The target was a blue (type 1) copper domain-containing protein from unclassified Chloroflexota.

Target sequence: MMGPGGMMGLGAGPTAPAGTSVRMAGSRFEPSVLTIAQGEAVRWFNDDALPHTVSATDGSWDSGNLAPGQSFERRFDAMGSYPYLCRYHPGMTGTVEVTGP

Starting minibinder sequence: SSLSDAEREERARRTLRKLMASGQWREFLDTYREIKRQLDDPKNSARQKAQARAMVDFMRIVIRLHRELAAQ

The two are predicted to dock like this:
Amino acid sequence: MMGPGGMMGLGAGPTAPAGTSVRMAGSRFEPSVLTIAQGEAVRWFNDDALPHTVSATDGSWDSGNLAPGQSFERRFDAMGSYPYLCRYHPGMTGTVEVTGP
Amino acid sequence: SSLSDAEREERARRTLRKLMASGQWREFLDTYREIKRQLDDPKNSARQKAQARAMVDFMRIVIRLHRELAAQ
């Protein structure tokens, strides 16, 4: 029996398995750096008791206010490094790294 | 688009429980004050102010529940 990622990894397309996600807890993004393939989506989940945002550092996109238990999802179609932060908590930062095929 | 009143209250109770367990009540209040300032900031769009109002309304439920707990 093939492992969960074995055959999909060998397919090596821009599509990655579902479940690329970032948890917001303790006023941190976990993981703080997430690498995905071009065309994949990232889901942020606020597992904290505080409101947070997922806000691009260059201002180009923003989740708006995420209450405890809310999620935000965004697809990344272009390669690159996408730093972001929470607008309310200094030092609460993260990066999505989007790689090509 | 909005949660029912029962759903908002349930979420607020879970939030309060987490805040008490983690000791984050002061940080919650600081964040509440910062979001409230967005309502009065002339640089913010109507959409940004609506988002801030929605969050303030939710956080006020949590503050009310905290006050009720303290009165027990």

All structures and binding outcomes described here were computed rather than measured.

Trial 1 made the binder mutations R11Y and E34D, which together were predicted to impair binding. In helix 1, R11 had only grazed target P68 and Q70, whereas the tyrosine lay against target L10 and P68 and hydrogen-bonded to the backbone of P68 and G69. In helix 2, the shorter D34 still reached target Y88. Binder F58 lost contact with target P68, perhaps offsetting the gains. The starting sequence remained the working design.

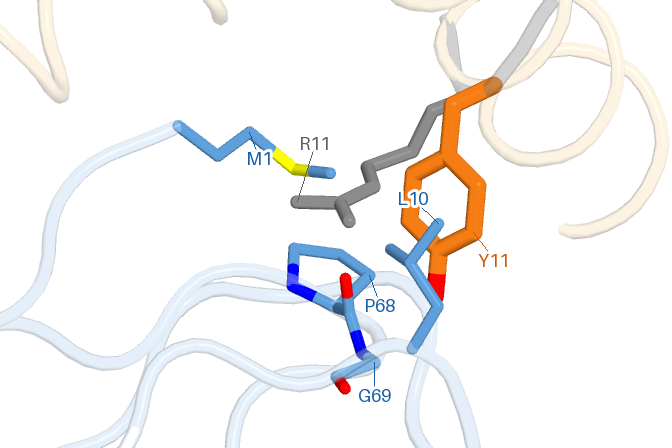
R11Y with target M1, L10, P68 and G69, showing the old side chain in gray, the new one in orange and target residues in blue. These views use one predicted model apiece and draw its polar contacts as dashes; only those that persist from model to model count as bonds in the text.

Trial 2 tested M59F in helix 3 and was predicted to be damaging. Both side chains touched target P51, but binder F58 again came away from target P68. A rigid ring may have fitted less easily than flexible methionine, so M59 was retained.

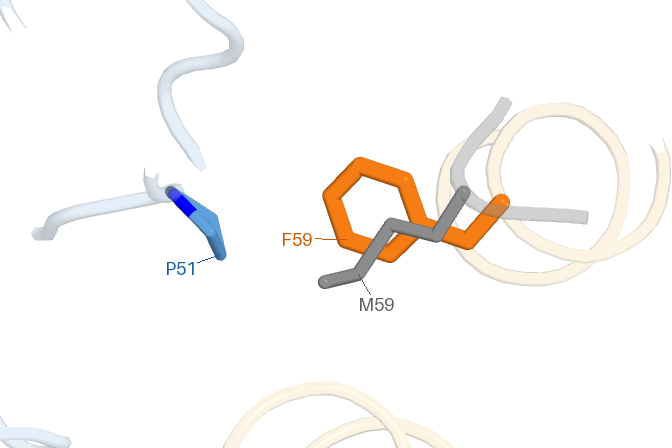
M59F beside target P51.

In trial 3, Q51E and M55F were predicted to impair binding and were discarded. Binder Q51 had brushed target G64 and N65, while glutamate found no stable partner. M55 had rested against target P51, N65, L66 and A67, and phenylalanine exchanged L66 for P68. Binder E27 gained a hydrogen bond to target S27, but binder T15, Q38 and F58 lost interactions, suggesting a disturbance across the interface.

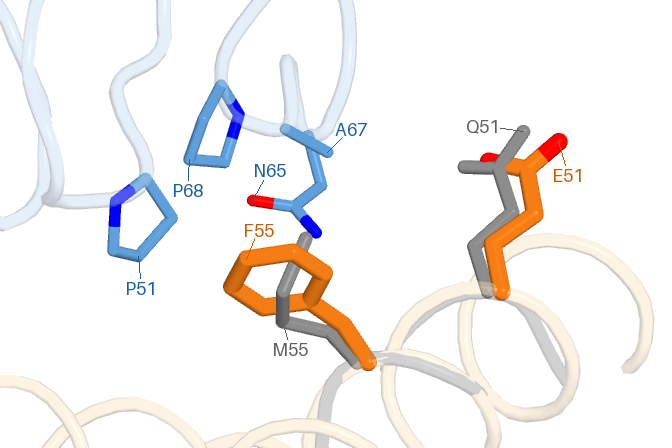
M55F and Q51E with target P51, N65, A67 and P68.

Trial 4 paired E27R with Q51Y, a combination predicted to be damaging. Despite the charge reversal, arginine kept glutamate's contacts with target L50 and H89, and tyrosine only skimmed target N65. The larger side chains thus found no new partners, while binder F58 lost target P68. Neither mutation was kept.

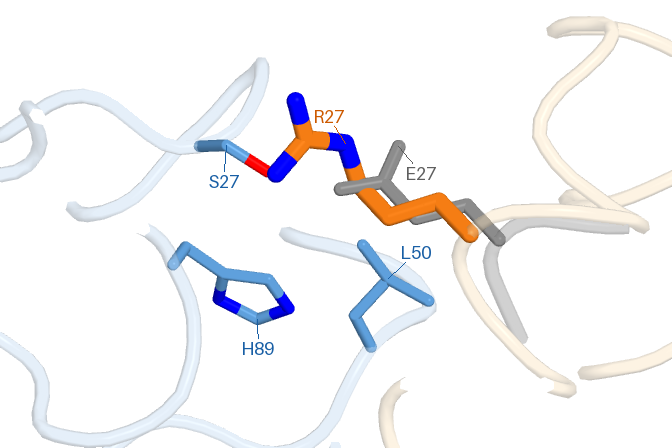
E27R with target S27, L50 and H89.

Trial 5 introduced E34M, which was predicted to improve binding. Glutamate and methionine both lay against target Y88, so the partner was unchanged. A nonpolar, sulfur-containing side chain probably suited the aromatic ring better than a carboxylate, which is costly to shield from water. E34M entered the working design.

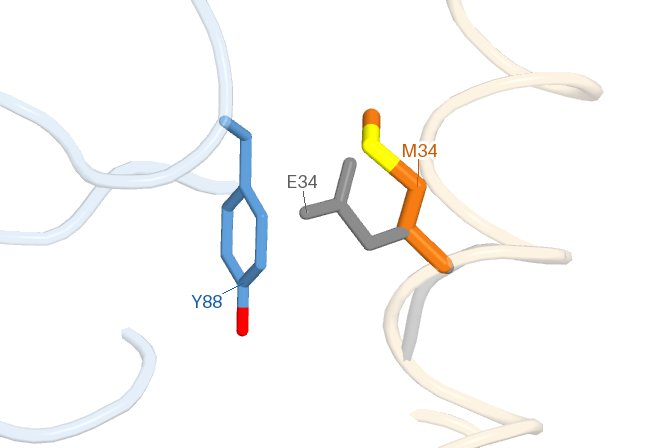
E34M beside target Y88.

For trial 6, K18R and M55S were predicted to impair binding severely. Arginine preserved lysine's contact with target A49 and its hydrogen bond to the backbone of target D47, but not the salt bridge to D47. Small, polar serine lost target P51 and scarcely reached N65, L66 and A67. Binder R11 also lost a hydrogen bond to the backbone of target P68. Either mutation could have been responsible, and both were dropped.

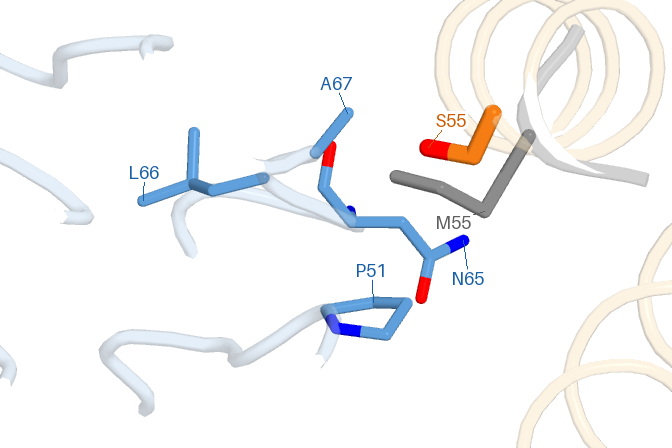
M55S with target P51, N65, L66 and A67.

Trial 7 combined T15E with M55F and was predicted to be highly damaging. Binder T15 had touched target A49, and M55 the patch around target P51, but the variant could not be placed reliably on the target. A charge beside nonpolar A49 may have been unfavorable, although there were no dependable contacts to support this. The working design stood.

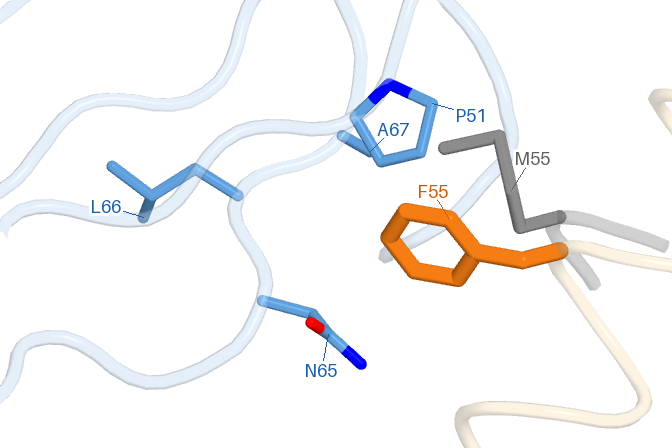
M55F with target P51, N65, L66 and A67.

In trial 8, K18R and A52L were predicted to impair binding greatly and were set aside. Arginine again failed to form the salt bridge with target D47. Leucine, like alanine, only brushed target N65, adding a faint contact with Y88. Binder Q38 lost its hydrogen bond to target Y88 and binder M55 lost target L66, possibly because the bulkier leucine crowded its neighbors.

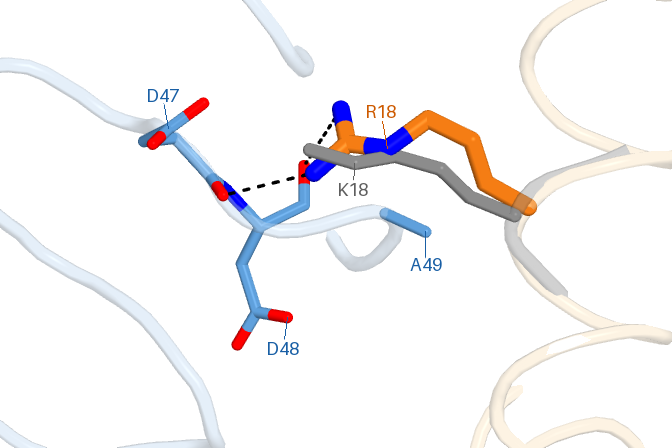
K18R with target D47, D48 and A49.

Trial 9 tested E27N and T31I, which were predicted to be tolerated, with little net change. Asparagine kept target L50 but lost H89. Isoleucine gave up threonine's hydrogen bond to target H89, kept P51 and Y88, and added L50. Binder L19 and Q24 also reached target L50, and binder Q38 hydrogen-bonded to target N65, while the salt bridge from binder K18 disappeared. Gains and losses apparently balanced, and the pair was not adopted.

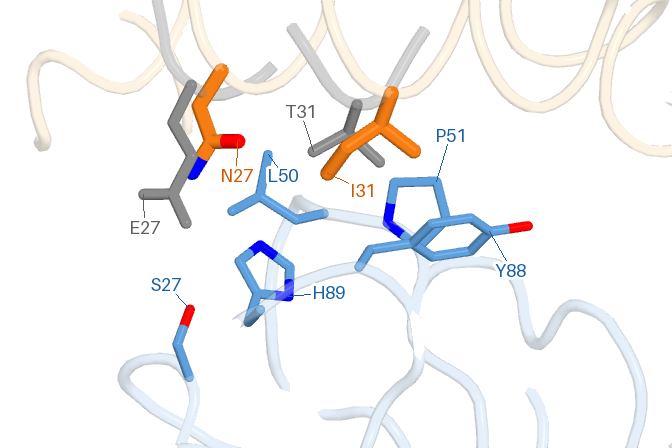
T31I and E27N with target S27, L50, P51, Y88 and H89.

Trial 10 brought N44L and Q51N, together predicted to be advantageous. Binder loop position 44 had no lasting target contact before or after. At position 51, glutamine's glancing contact gave way to an asparagine that touched target P4, G5 and N65 and hydrogen-bonded to both the backbone and side chain of N65. The shorter amide probably explained the gain, although it was not tested alone. Both mutations joined the working design, despite the loss of binder R11's hydrogen bond to the target backbone.

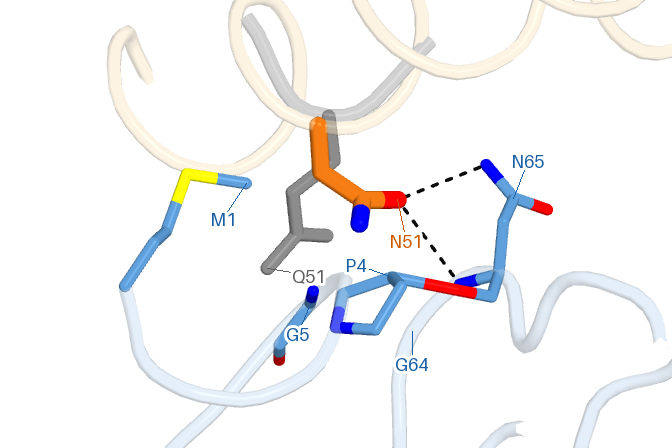
Q51N with target M1, P4, G5, G64 and N65.

Trial 11, with L19K and F58I, was predicted to be severely damaging. Lysine still touched target A49, as leucine had, but brought a charge to a nonpolar contact. Isoleucine did not maintain phenylalanine's contact with target P68, perhaps for lack of reach. The binder settled in a different position, with its T15 leaving target A49, and both mutations were rejected.

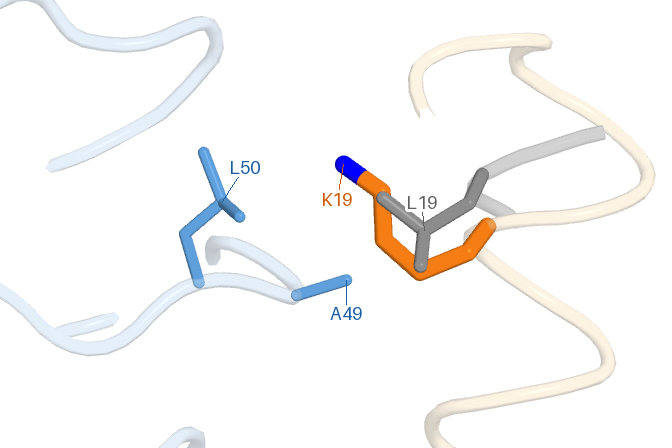
L19K with target A49 and L50.

In trial 12, N51R was predicted to impair binding sharply. Arginine retained the hydrogen bond to the backbone of target N65, but lost the bond to its side chain and the close fit against P4, G5 and N65. A new hydrogen bond between binder E27 and target S27 did not compensate. The site appeared to suit a compact amide, and N51 stayed.

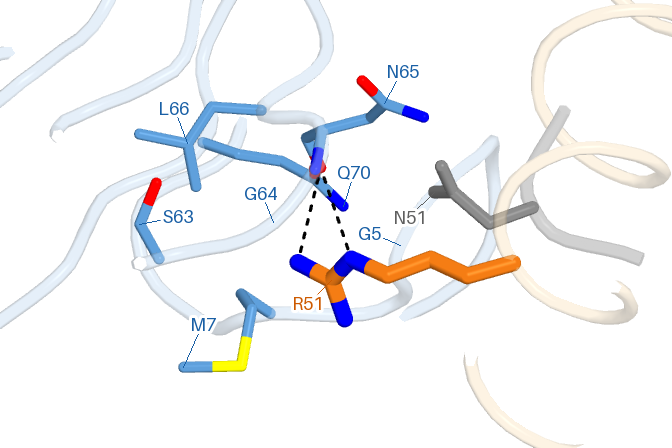
N51R with target G5, M7, S63, G64, N65, L66 and Q70.

Trial 13 made T15F, which was predicted to be damaging and was not kept. Phenylalanine preserved threonine's contact with target A49 and added P68, while binder K18, L19 and E27 also gained interactions. The contacts did not explain the outcome.

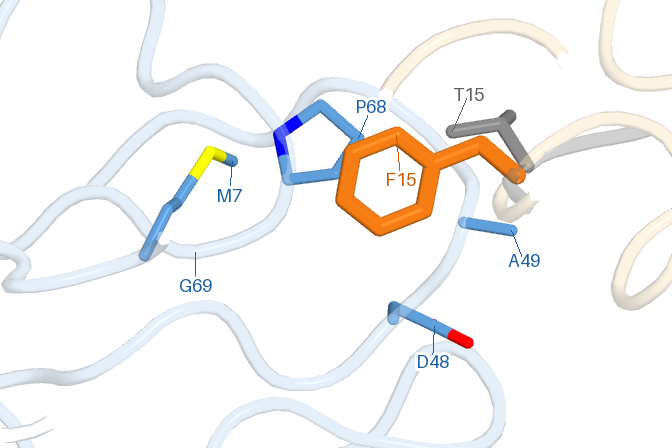
T15F with target M7, D48, A49, P68 and G69.

The mutations in trial 14, N51S and M55I, were predicted to impair binding. Serine barely reached target N65 and made none of asparagine's hydrogen bonds. Isoleucine held target P51, N65 and A67 but lost L66. The missing hydrogen bonds were a plausible cause, though isoleucine's share could not be separated. The working design was unchanged.

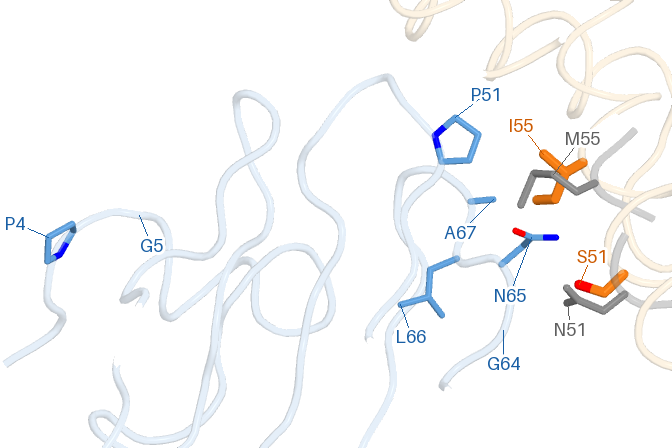
M55I and N51S with target P4, G5, P51, G64, N65, L66 and A67.

Trial 15 joined R47L with M55Y and was predicted to be very damaging. Binder R47 had grazed target G6 and M7, whereas leucine made no persistent contact. Tyrosine kept methionine's partners except target L66. Binder Q38 switched its hydrogen bond from target Y88 to R87, and binder T15 and E27 lost target A49 and H89, respectively. As with phenylalanine, a ring at position 55 may have unsettled the wider interface. Neither mutation was carried forward.

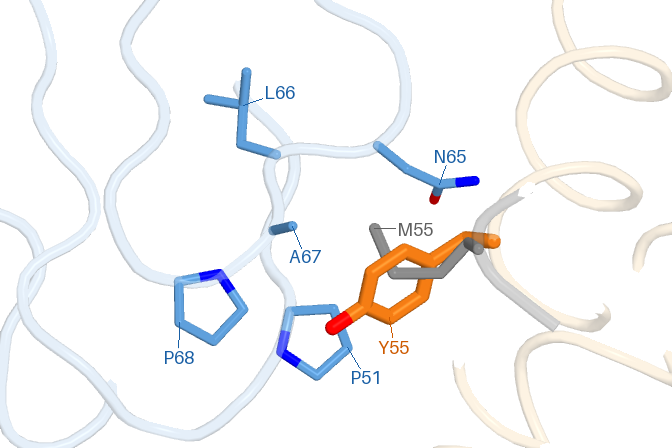
M55Y with target P51, N65, L66, A67 and P68.

In trial 16, T31I and M55V were predicted to improve binding. Isoleucine again traded the hydrogen bond to target H89 for contact with L50, while keeping P51 and Y88. Valine touched only target N65 and A67, and binder E27 no longer lay against target H89. Fuller nonpolar coverage by I31, with a compact residue at 55, may have let the helices seat better, but neither mutation was isolated. Both entered the working design.

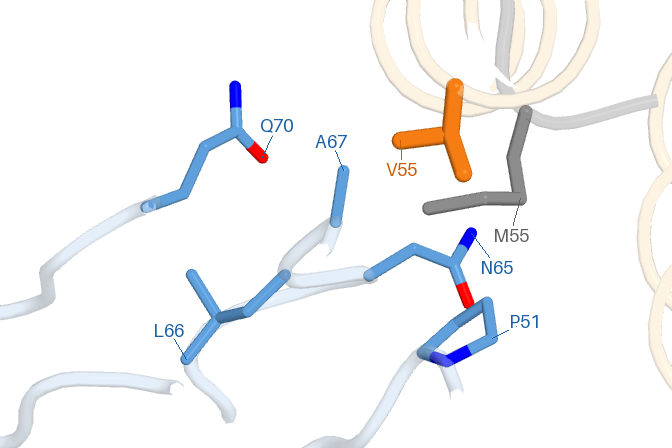
M55V with target P51, N65, L66, A67 and Q70.

This design was the best overall. It carried T31I, E34M, N44L, Q51N and M55V, and was predicted to bind far better than the starting sequence, with a confidently modelled interface.

Final sequence: SSLSDAEREERARRTLRKLMASGQWREFLDIYRMIKRQLDDPKLSARQKANARAVVDFMRIVIRLHRELAAQ

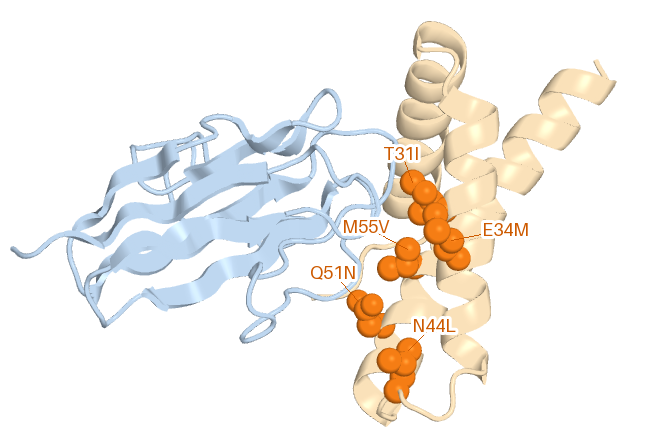
The final complex, with the target in pale blue, the binder in pale orange and side chains that differ from the start as orange spheres.

The predictions favor a binder that covers the target's loop residues L50, P51 and Y88 with nonpolar side chains, supplied here by F28, I31, M34, I35 and M59. Binder T15 and L19 cover target A49, and the ring of F58 meets target P68. Around these, the predictions favor well-placed polar groups: a short amide at binder position 51 for target N65, glutamine at 38 for target N65 and Y88, and lysine at 18 for target D47. At binder position 55, valine alongside I31 fared best.

The predictions disfavor arginine at binder position 51, phenylalanine at 15 or 59, and an acid rather than methionine at 34. They also argue against rings or serine at 55, arginine at 18, charges at 15 or 19, and replacing F58, although these were tested only in pairs.